Q: The target is an AsnC-family transcriptional regulator from Candidatus Nitrosotenuis uzonensis, possibly just one domain, and the binder is a nanobody.

Target: MIVMQKAYLLLSCEMGTEESVISALKSIDGIKAAIVTYGAYDIVAEIQTNTQREMDDVISFKIRQLKHVRSSVTLHATD

Starting nanobody: QVQLQESGGGLVAAGGSLRLSCAASGNTSNIFATGWYRQAPGKERELVASIYIFGETNYADSVKGRFTISRDNAKNTVYLAMASLKPEDTAVYYCAAVTVDDVRGDNLGRIKYAYWGQGTQVTVSS

Folding the sequences together gives this model.
């Protein structure tokens, strides 16, 4: 049995760039969903990867390469 | 601000079914997660089931296959359908929610819920 790694991203981005950021997010392997939200954050996304190493790569490198992102918070949600 | 109101609790015979409802009001458009917790006398509160913004669900091992969490977005209501009830399921059941704005993980990465209902009693008689 493979235990998938799951996390959620909360992003804020430059005004008017939300769809561009979502498009870039969806091109990253491991991003399973992304939507515009309202309030303190502009975008919520779901990350799911096969390994913790892949999760670390998404969070530490691929997300940080996104243009127009002002901040990100990662939640490793486990209930 | 989110307000939660539970309903549907009561007394039921072992093997029976109940459906709990959690109606949300206030600023409900960005709820990140809604969960059902329960607390029996002398025990710590435990997560029973949760449903996340993208529709993912989680269940405690003790209720898998017997309980189902679901959401009706048109009514801003989350349900817990409980079947094959056992006396061990007797507890006060609490609805809890957190918005995208409020969501935080603890040191173990667990979701911290920010809004809580007042609870509804479920009693399963043998």
């Amino acid at each position: 049995m493979i235990v998938m790694q799951k996390a959620y991203l909360l992003l804020s981005c430059e005004m008017g760039t939300e769809e561009s950021v979502i498009s870039a997010l969806k091109s990253i392997d491991g991003i399973k969903a992304a939507i515009v939200t309202y309030g303190a954050y502009d975008i919520v996304a779901e990350i799911q990867t096969n390994t913790q190493r892949e999760m670390d790569d998404v969070i530490s490198f691929k997300i940080r390469q996104l243009k127009h992102v002002r901040s990100s918070v990662t939640l490793h949600a486990t209930d | 601000q989110v307000q939660l109101q539970e309903s549907g609790g009561g007394l039921v015979a072992a093997g029976g079914s109940l459906r709990l409802s959690c109606a949300a009001s206030g600023n409900t458009s960005n709820i990140f997660a809604t969960g059902w917790y329960r607390q029996a006398p002398g025990k710590e509160r435990e997560l029973v089931a949760s449903i996340y913004i993208f529709g993912e669900t989680n269940y405690a091992d003790s209720v898998k296959g017997r309980f189902t969490i679901s959401r009706d977005n048109a009514k801003n209501t989350v349900y817990l359908a409980m079947a094959s009830l056992k006396p061990e399921d007797t507890a006060v059941y609490y609805c809890a929610a957190v918005t995208v704005d409020d969501v935080r993980g603890d040191n173990l990465g667990r979701i911290k819920y920010a809004y809580w209902g007042q609870g509804t009693q479920v009693t399963v008689s043998s």

How does it sit?

A: Every structure and binding effect described here is computed, not measured. Numbering is sequential, rather than by an antibody scheme. In CDR2, F54 lies across target strand residues Y8, A33, I35, V44, A45 and E46, while S50 and Y52 hydrogen-bond to target D79. CDR1 reaches Y8 and Y38, and CDR3 spans the target's G39–Y41 loop and its tail, L75 to T78.

Q: What do F54Y, R104M and R110D do to this template?

A: They are predicted to be severely damaging, leaving no reliable pose. Both CDR3 arginines only graze the target, whereas F54 covers a largely nonpolar patch that may not accept a hydroxyl. The three effects cannot be separated.

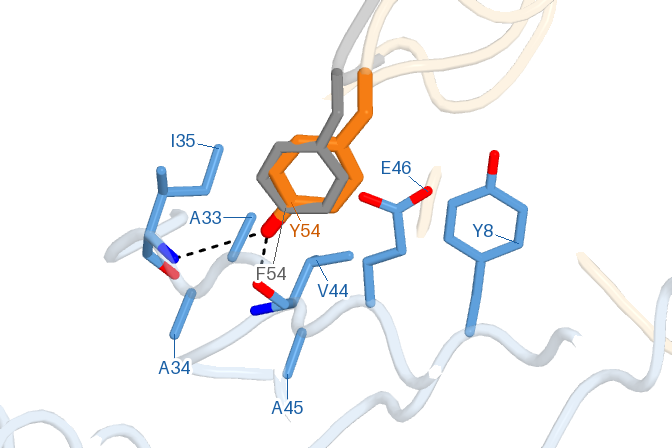
F54Y beside target Y8, I35, V44 and E46, with the old side chain gray, the new orange and target residues blue. Dashes in these pictures mark polar contacts in a single prediction; only those that persist from model to model count as bonds in the text.

Q: And L108V, in CDR3?

A: The modelled interface improves. L108 has no stable contact, but V108 packs against target Y8 and A77, and both it and binder D106 form backbone hydrogen bonds with target H76. Valine favors extended backbones, which may help this pairing. Despite lost contacts with target D79, this becomes the template.

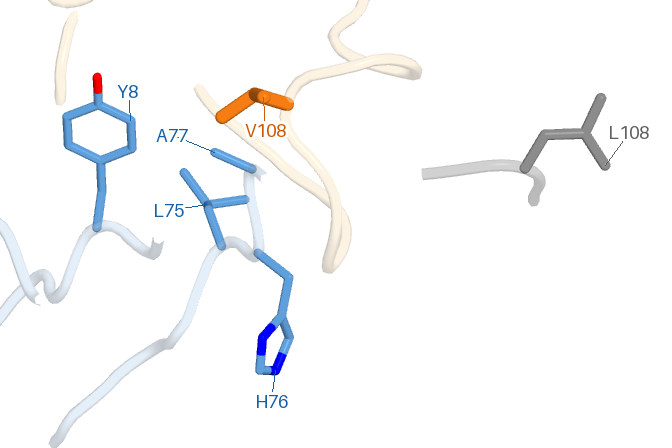
L108V near target Y8, H76 and A77, with the old binder overlaid on the new pose.

Q: How about R104M with N107I?

A: The pair underperforms in silico. M104 loses arginine's faint touch on target L75, while I107 packs on T78, where asparagine only brushes the tail. Binder V108 also gains packing, so the contacts do not explain the loss.

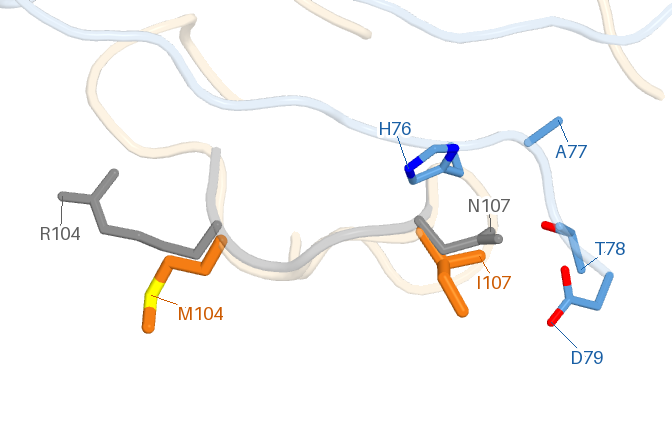
N107I and R104M with target H76 to D79.

Q: What happens with V100N and D106S in CDR3?

A: The modelled interface deteriorates sharply, and the pose shifts. Valine packs on target Y41; asparagine adds hydrogen bonds to the backbone of Y38, A40 and Y41. However, S106 and binder V108 lose their backbone bonds to H76, suggesting that the new loop bonds cannot replace that pairing.

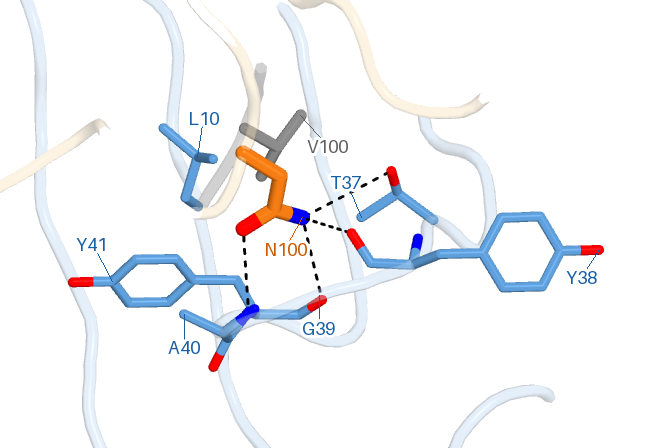
V100N beside target Y38 to Y41.

Q: Does I53L, in CDR2, matter?

A: Yes, it is inferior by the score. Leucine keeps isoleucine's packing on target I35 and V44 but loses Y8, so the branching of the side chain appears to count.

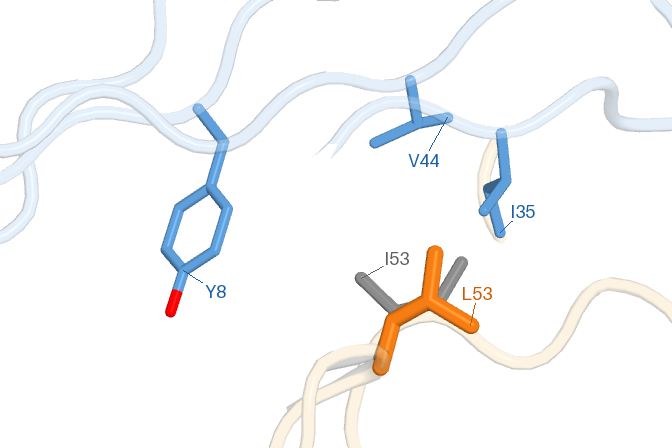
I53L with target Y8, I35 and V44.

Q: What about D101L and G105Y in CDR3?

A: They are predicted to be strongly deleterious, with no dependable pose. D101 packs on target G39 and A40 and hydrogen-bonds to the A40 backbone, which a leucine side chain cannot do. G105 only skims V73 to L75, and tyrosine's share is unclear.

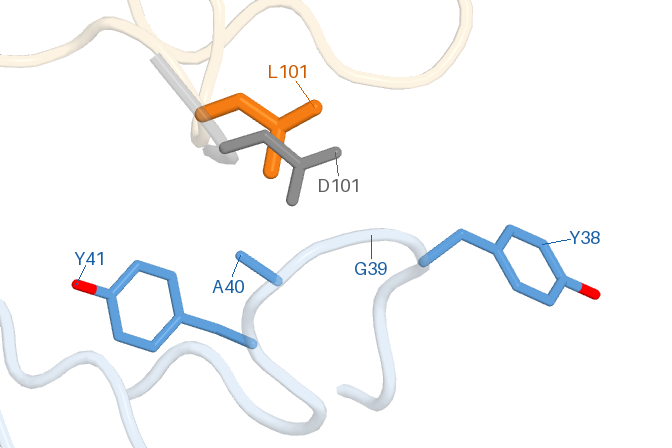
D101L at target Y38 to Y41.

Q: How do F54L, E56K and R104Y fare?

A: They are far inferior by the score. L54 touches the same target residues as phenylalanine, and Y104 still grazes L75. K56 trades a salt bridge with target K6 for one with E46, now sits near K6's like charge, and loses the hydrogen bond to Y8. That loss or the missing ring could be responsible.

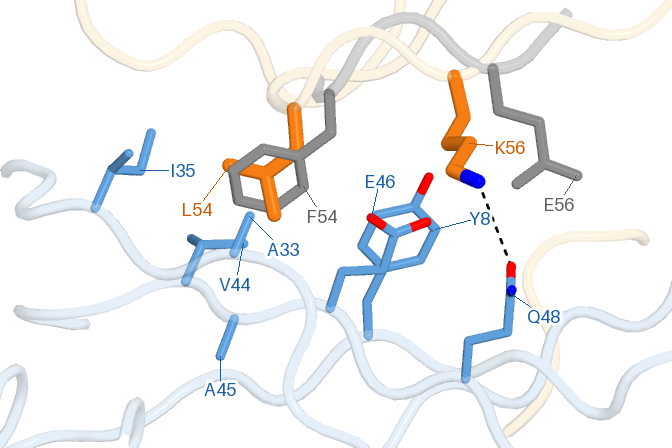
F54L and E56K with target Y8, I35, V44 and E46.

Q: And F54W with R104K?

A: The design underperforms badly in silico and has no trustworthy pose. Lysine keeps the charge at a position with little contact, so the likelier cause is tryptophan fitting poorly on phenylalanine's patch.

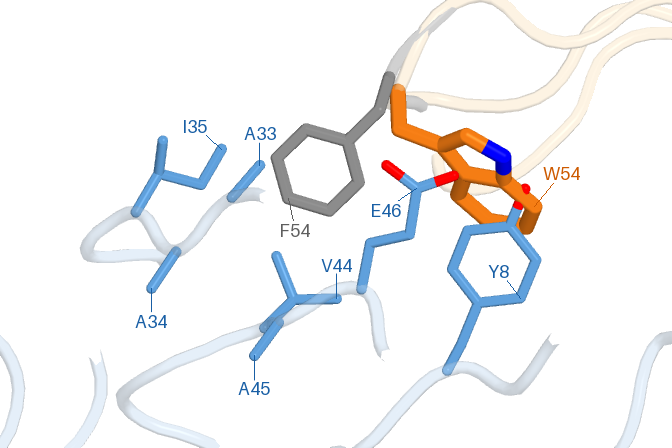
F54W, overlaid on the template's pose, with target Y8, I35, V44 and E46.

Q: What comes of Y52F and G105Y?

A: The modelled interface deteriorates. Position 52 goes from packing on target Y8 to brushing it. Y105 packs on L75, H76 and A77, well beyond glycine's light touch, but binder D106 loses its backbone bond to H76. The new ring may disturb that pairing.

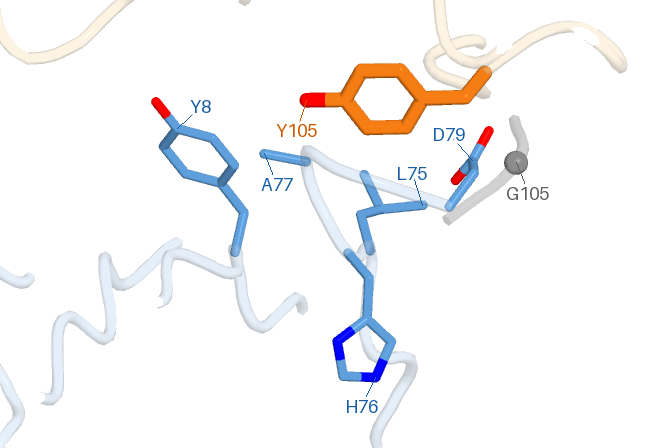
G105Y by target L75, H76 and A77, with the old binder overlaid on the new pose.

Q: What do D101T and V108E do?

A: They are predicted to be highly damaging. T101 hydrogen-bonds to the backbone of target Y38 instead of A40. E108 gives up valine's packing on Y8 and A77, and both backbone bonds to H76 disappear. A charge probably suits this nonpolar spot poorly.

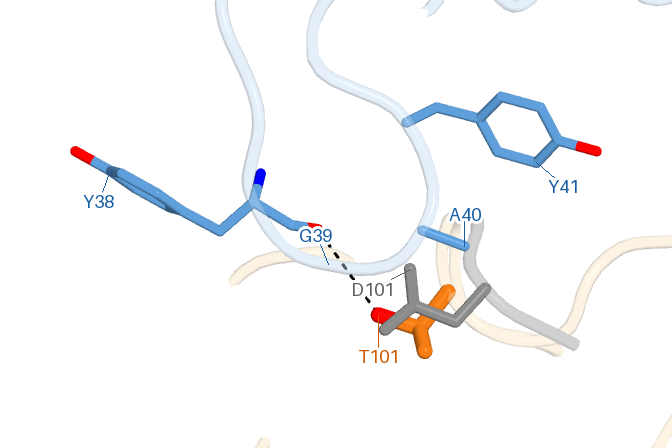
D101T beside target Y38 to Y41.

Q: How about N107H and G109S in CDR3?

A: The pair outperforms in silico and becomes the template. Where asparagine only grazes, H107 packs on target H76, A77 and T78 and hydrogen-bonds to the T78 backbone. Position 109 has no lasting contact either way. Histidine looks the likelier contributor, though serine could shape the loop.

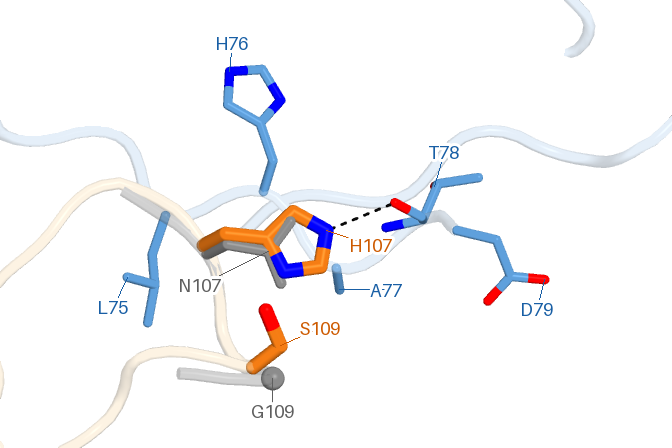
N107H and G109S with target L75 to D79.

Q: And F32G, Y52H and R104Q?

A: Together they are predicted to be severely deleterious, and no convincing pose emerges. In the template, CDR1's F32 packs on target Y8 and L75, Y52 packs on Y8, and R104 hardly touches. Stripping aromatic cover from Y8 is a plausible cause.

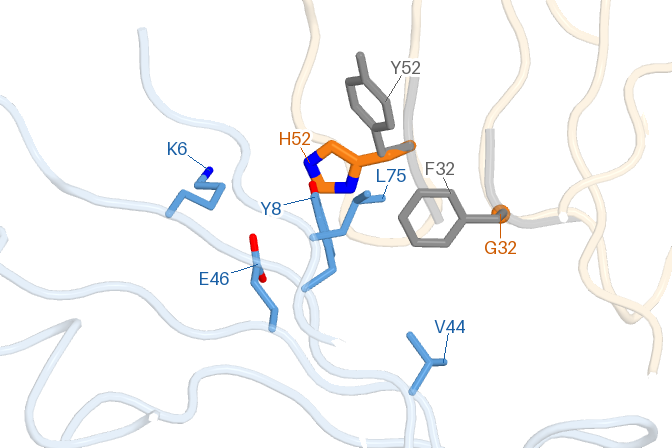
F32G and Y52H, overlaid on the template's pose, near target Y8 and L75.

Q: What follows from V100P, V103I and V108I in CDR3?

A: The design is superior by the score and becomes the template. I103 adds target L10 to valine's packing on L75. I108 loses L75 but keeps Y8, A77 and the H76 backbone bond. P100 loosens the contact with Y41, though it may stiffen the loop. No single substitution can take the credit.

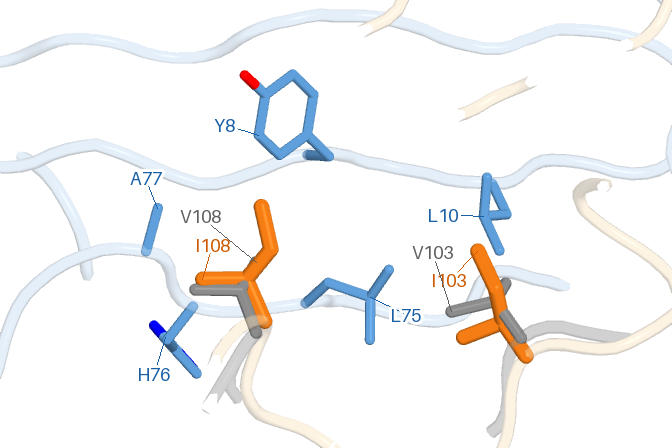
V108I and V103I with target Y8, L10, L75 and A77.

Q: What does H107Y do?

A: It is predicted to be deleterious. Tyrosine packs on target H76, T78 and D79 but loses A77 and histidine's hydrogen bonds to the H76 and T78 backbone. Those bonds seem worth more than a larger ring.

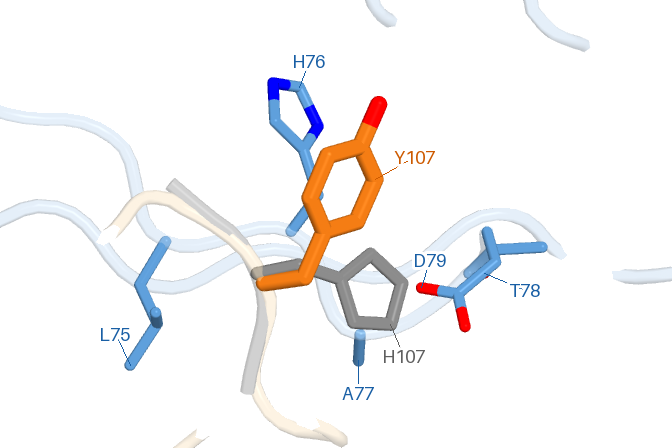
H107Y with target H76 to D79.

Q: How do F32Y and P100A fare?

A: They underperform heavily in silico, without a reliable pose. F32 packs among target Y8, V44 and L75, where a hydroxyl may lack a partner. P100 only brushes L10, Y41 and V44, but alanine could loosen the loop.

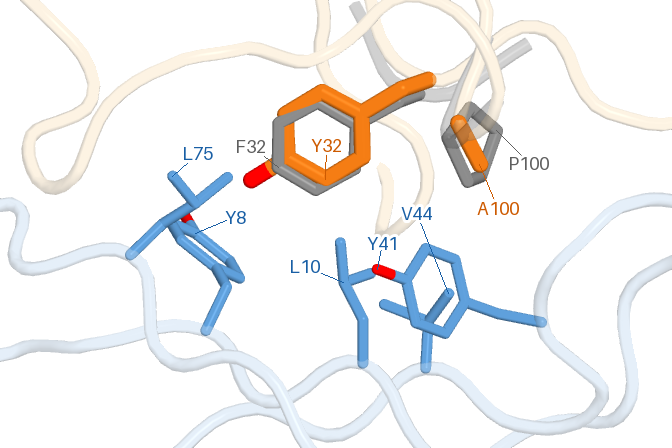
F32Y and P100A with target Y8, L10, Y41, V44 and L75.

Q: And I53F with G105R?

A: The result is much inferior by the score, with no credible pose. I53 packs on target I35 and V44, and G105 just touches L75. Both replacements are bulkier, so either might crowd the interface.

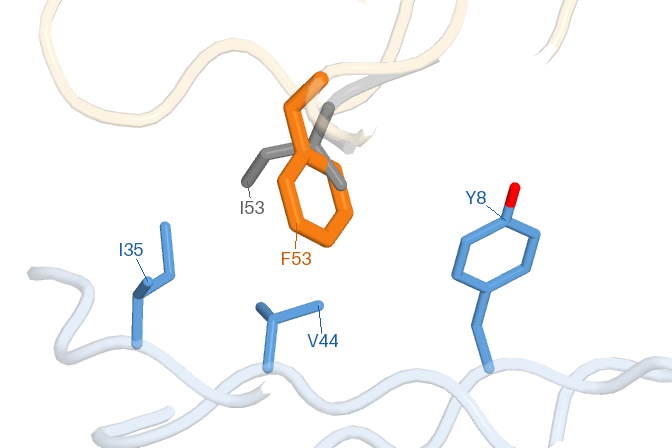
I53F, overlaid on the template's pose, with target Y8, I35 and V44.

Q: What about D101T and I108E on this template?

A: They are predicted to be very damaging, and the pose becomes uncertain. The pair replaces the aspartate bonded to target A40 and puts a charge where isoleucine packs on Y8 and A77. It echoes the earlier threonine and glutamate design, again without separating them.

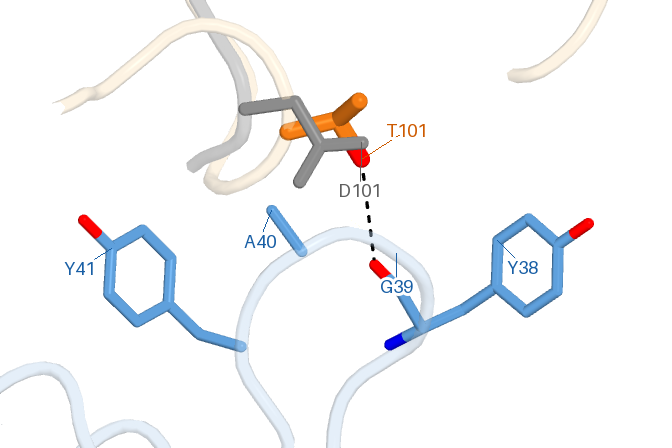
D101T with target Y38 to Y41.

Q: What happens with N30I, F32Y and H107T?

A: The modelled interface deteriorates drastically, and no pose is dependable. In CDR1, isoleucine cannot supply N30's hydrogen bond to the target Y38 backbone, and tyrosine adds a hydroxyl beside Y8, V44 and L75. Threonine may be too short for H107's bonds to H76 and T78. Any of these could contribute.

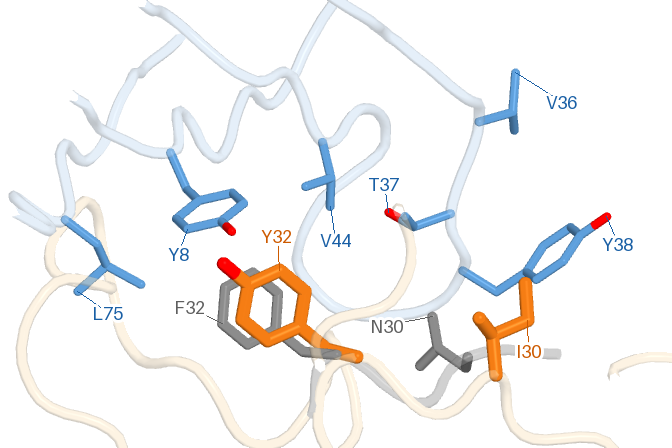
N30I and F32Y, overlaid on the template's pose, with target Y8, Y38, V44 and L75.

Q: Which design is best overall?

A: The one carrying V100P, V103I, N107H, G109S and, by way of valine, L108I. It is far superior to the start by the score, and its interface is predicted with confidence.

Final nanobody: QVQLQESGGGLVAAGGSLRLSCAASGNTSNIFATGWYRQAPGKERELVASIYIFGETNYADSVKGRFTISRDNAKNTVYLAMASLKPEDTAVYYCAAVTPDDIRGDHISRIKYAYWGQGTQVTVSS

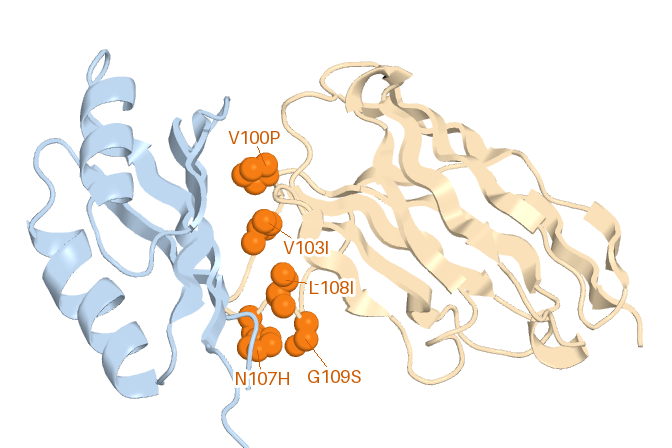
The final complex, target pale blue and binder pale orange, with side chains that differ from the start as orange spheres.

Q: What does this target want from a binder?

A: The predictions favor nonpolar cover over its strands: binder F32, I53 and F54 around target Y8, I35 and V44, and I103 on L10 and L75. They also favor CDR3 pairing with the target's tail, through the backbones of 106 and 108 at H76. Position 108 suits valine or isoleucine against Y8 and A77, and 107 suits histidine, which both packs and bonds to the backbone. At the edges, the best design keeps polar side chains, with N30 and D101 bonding to the target's Y38 and A40 backbone and E56 to Y8.

The predictions disfavor leucine at 53 and tyrosine at 107. Less certainly, since these come with other substitutions, they argue against replacing F32, F54 or D101, adding bulk at 105, or placing glutamate at 108. Extra contacts do not appear to compensate for losing the backbone pairing with H76.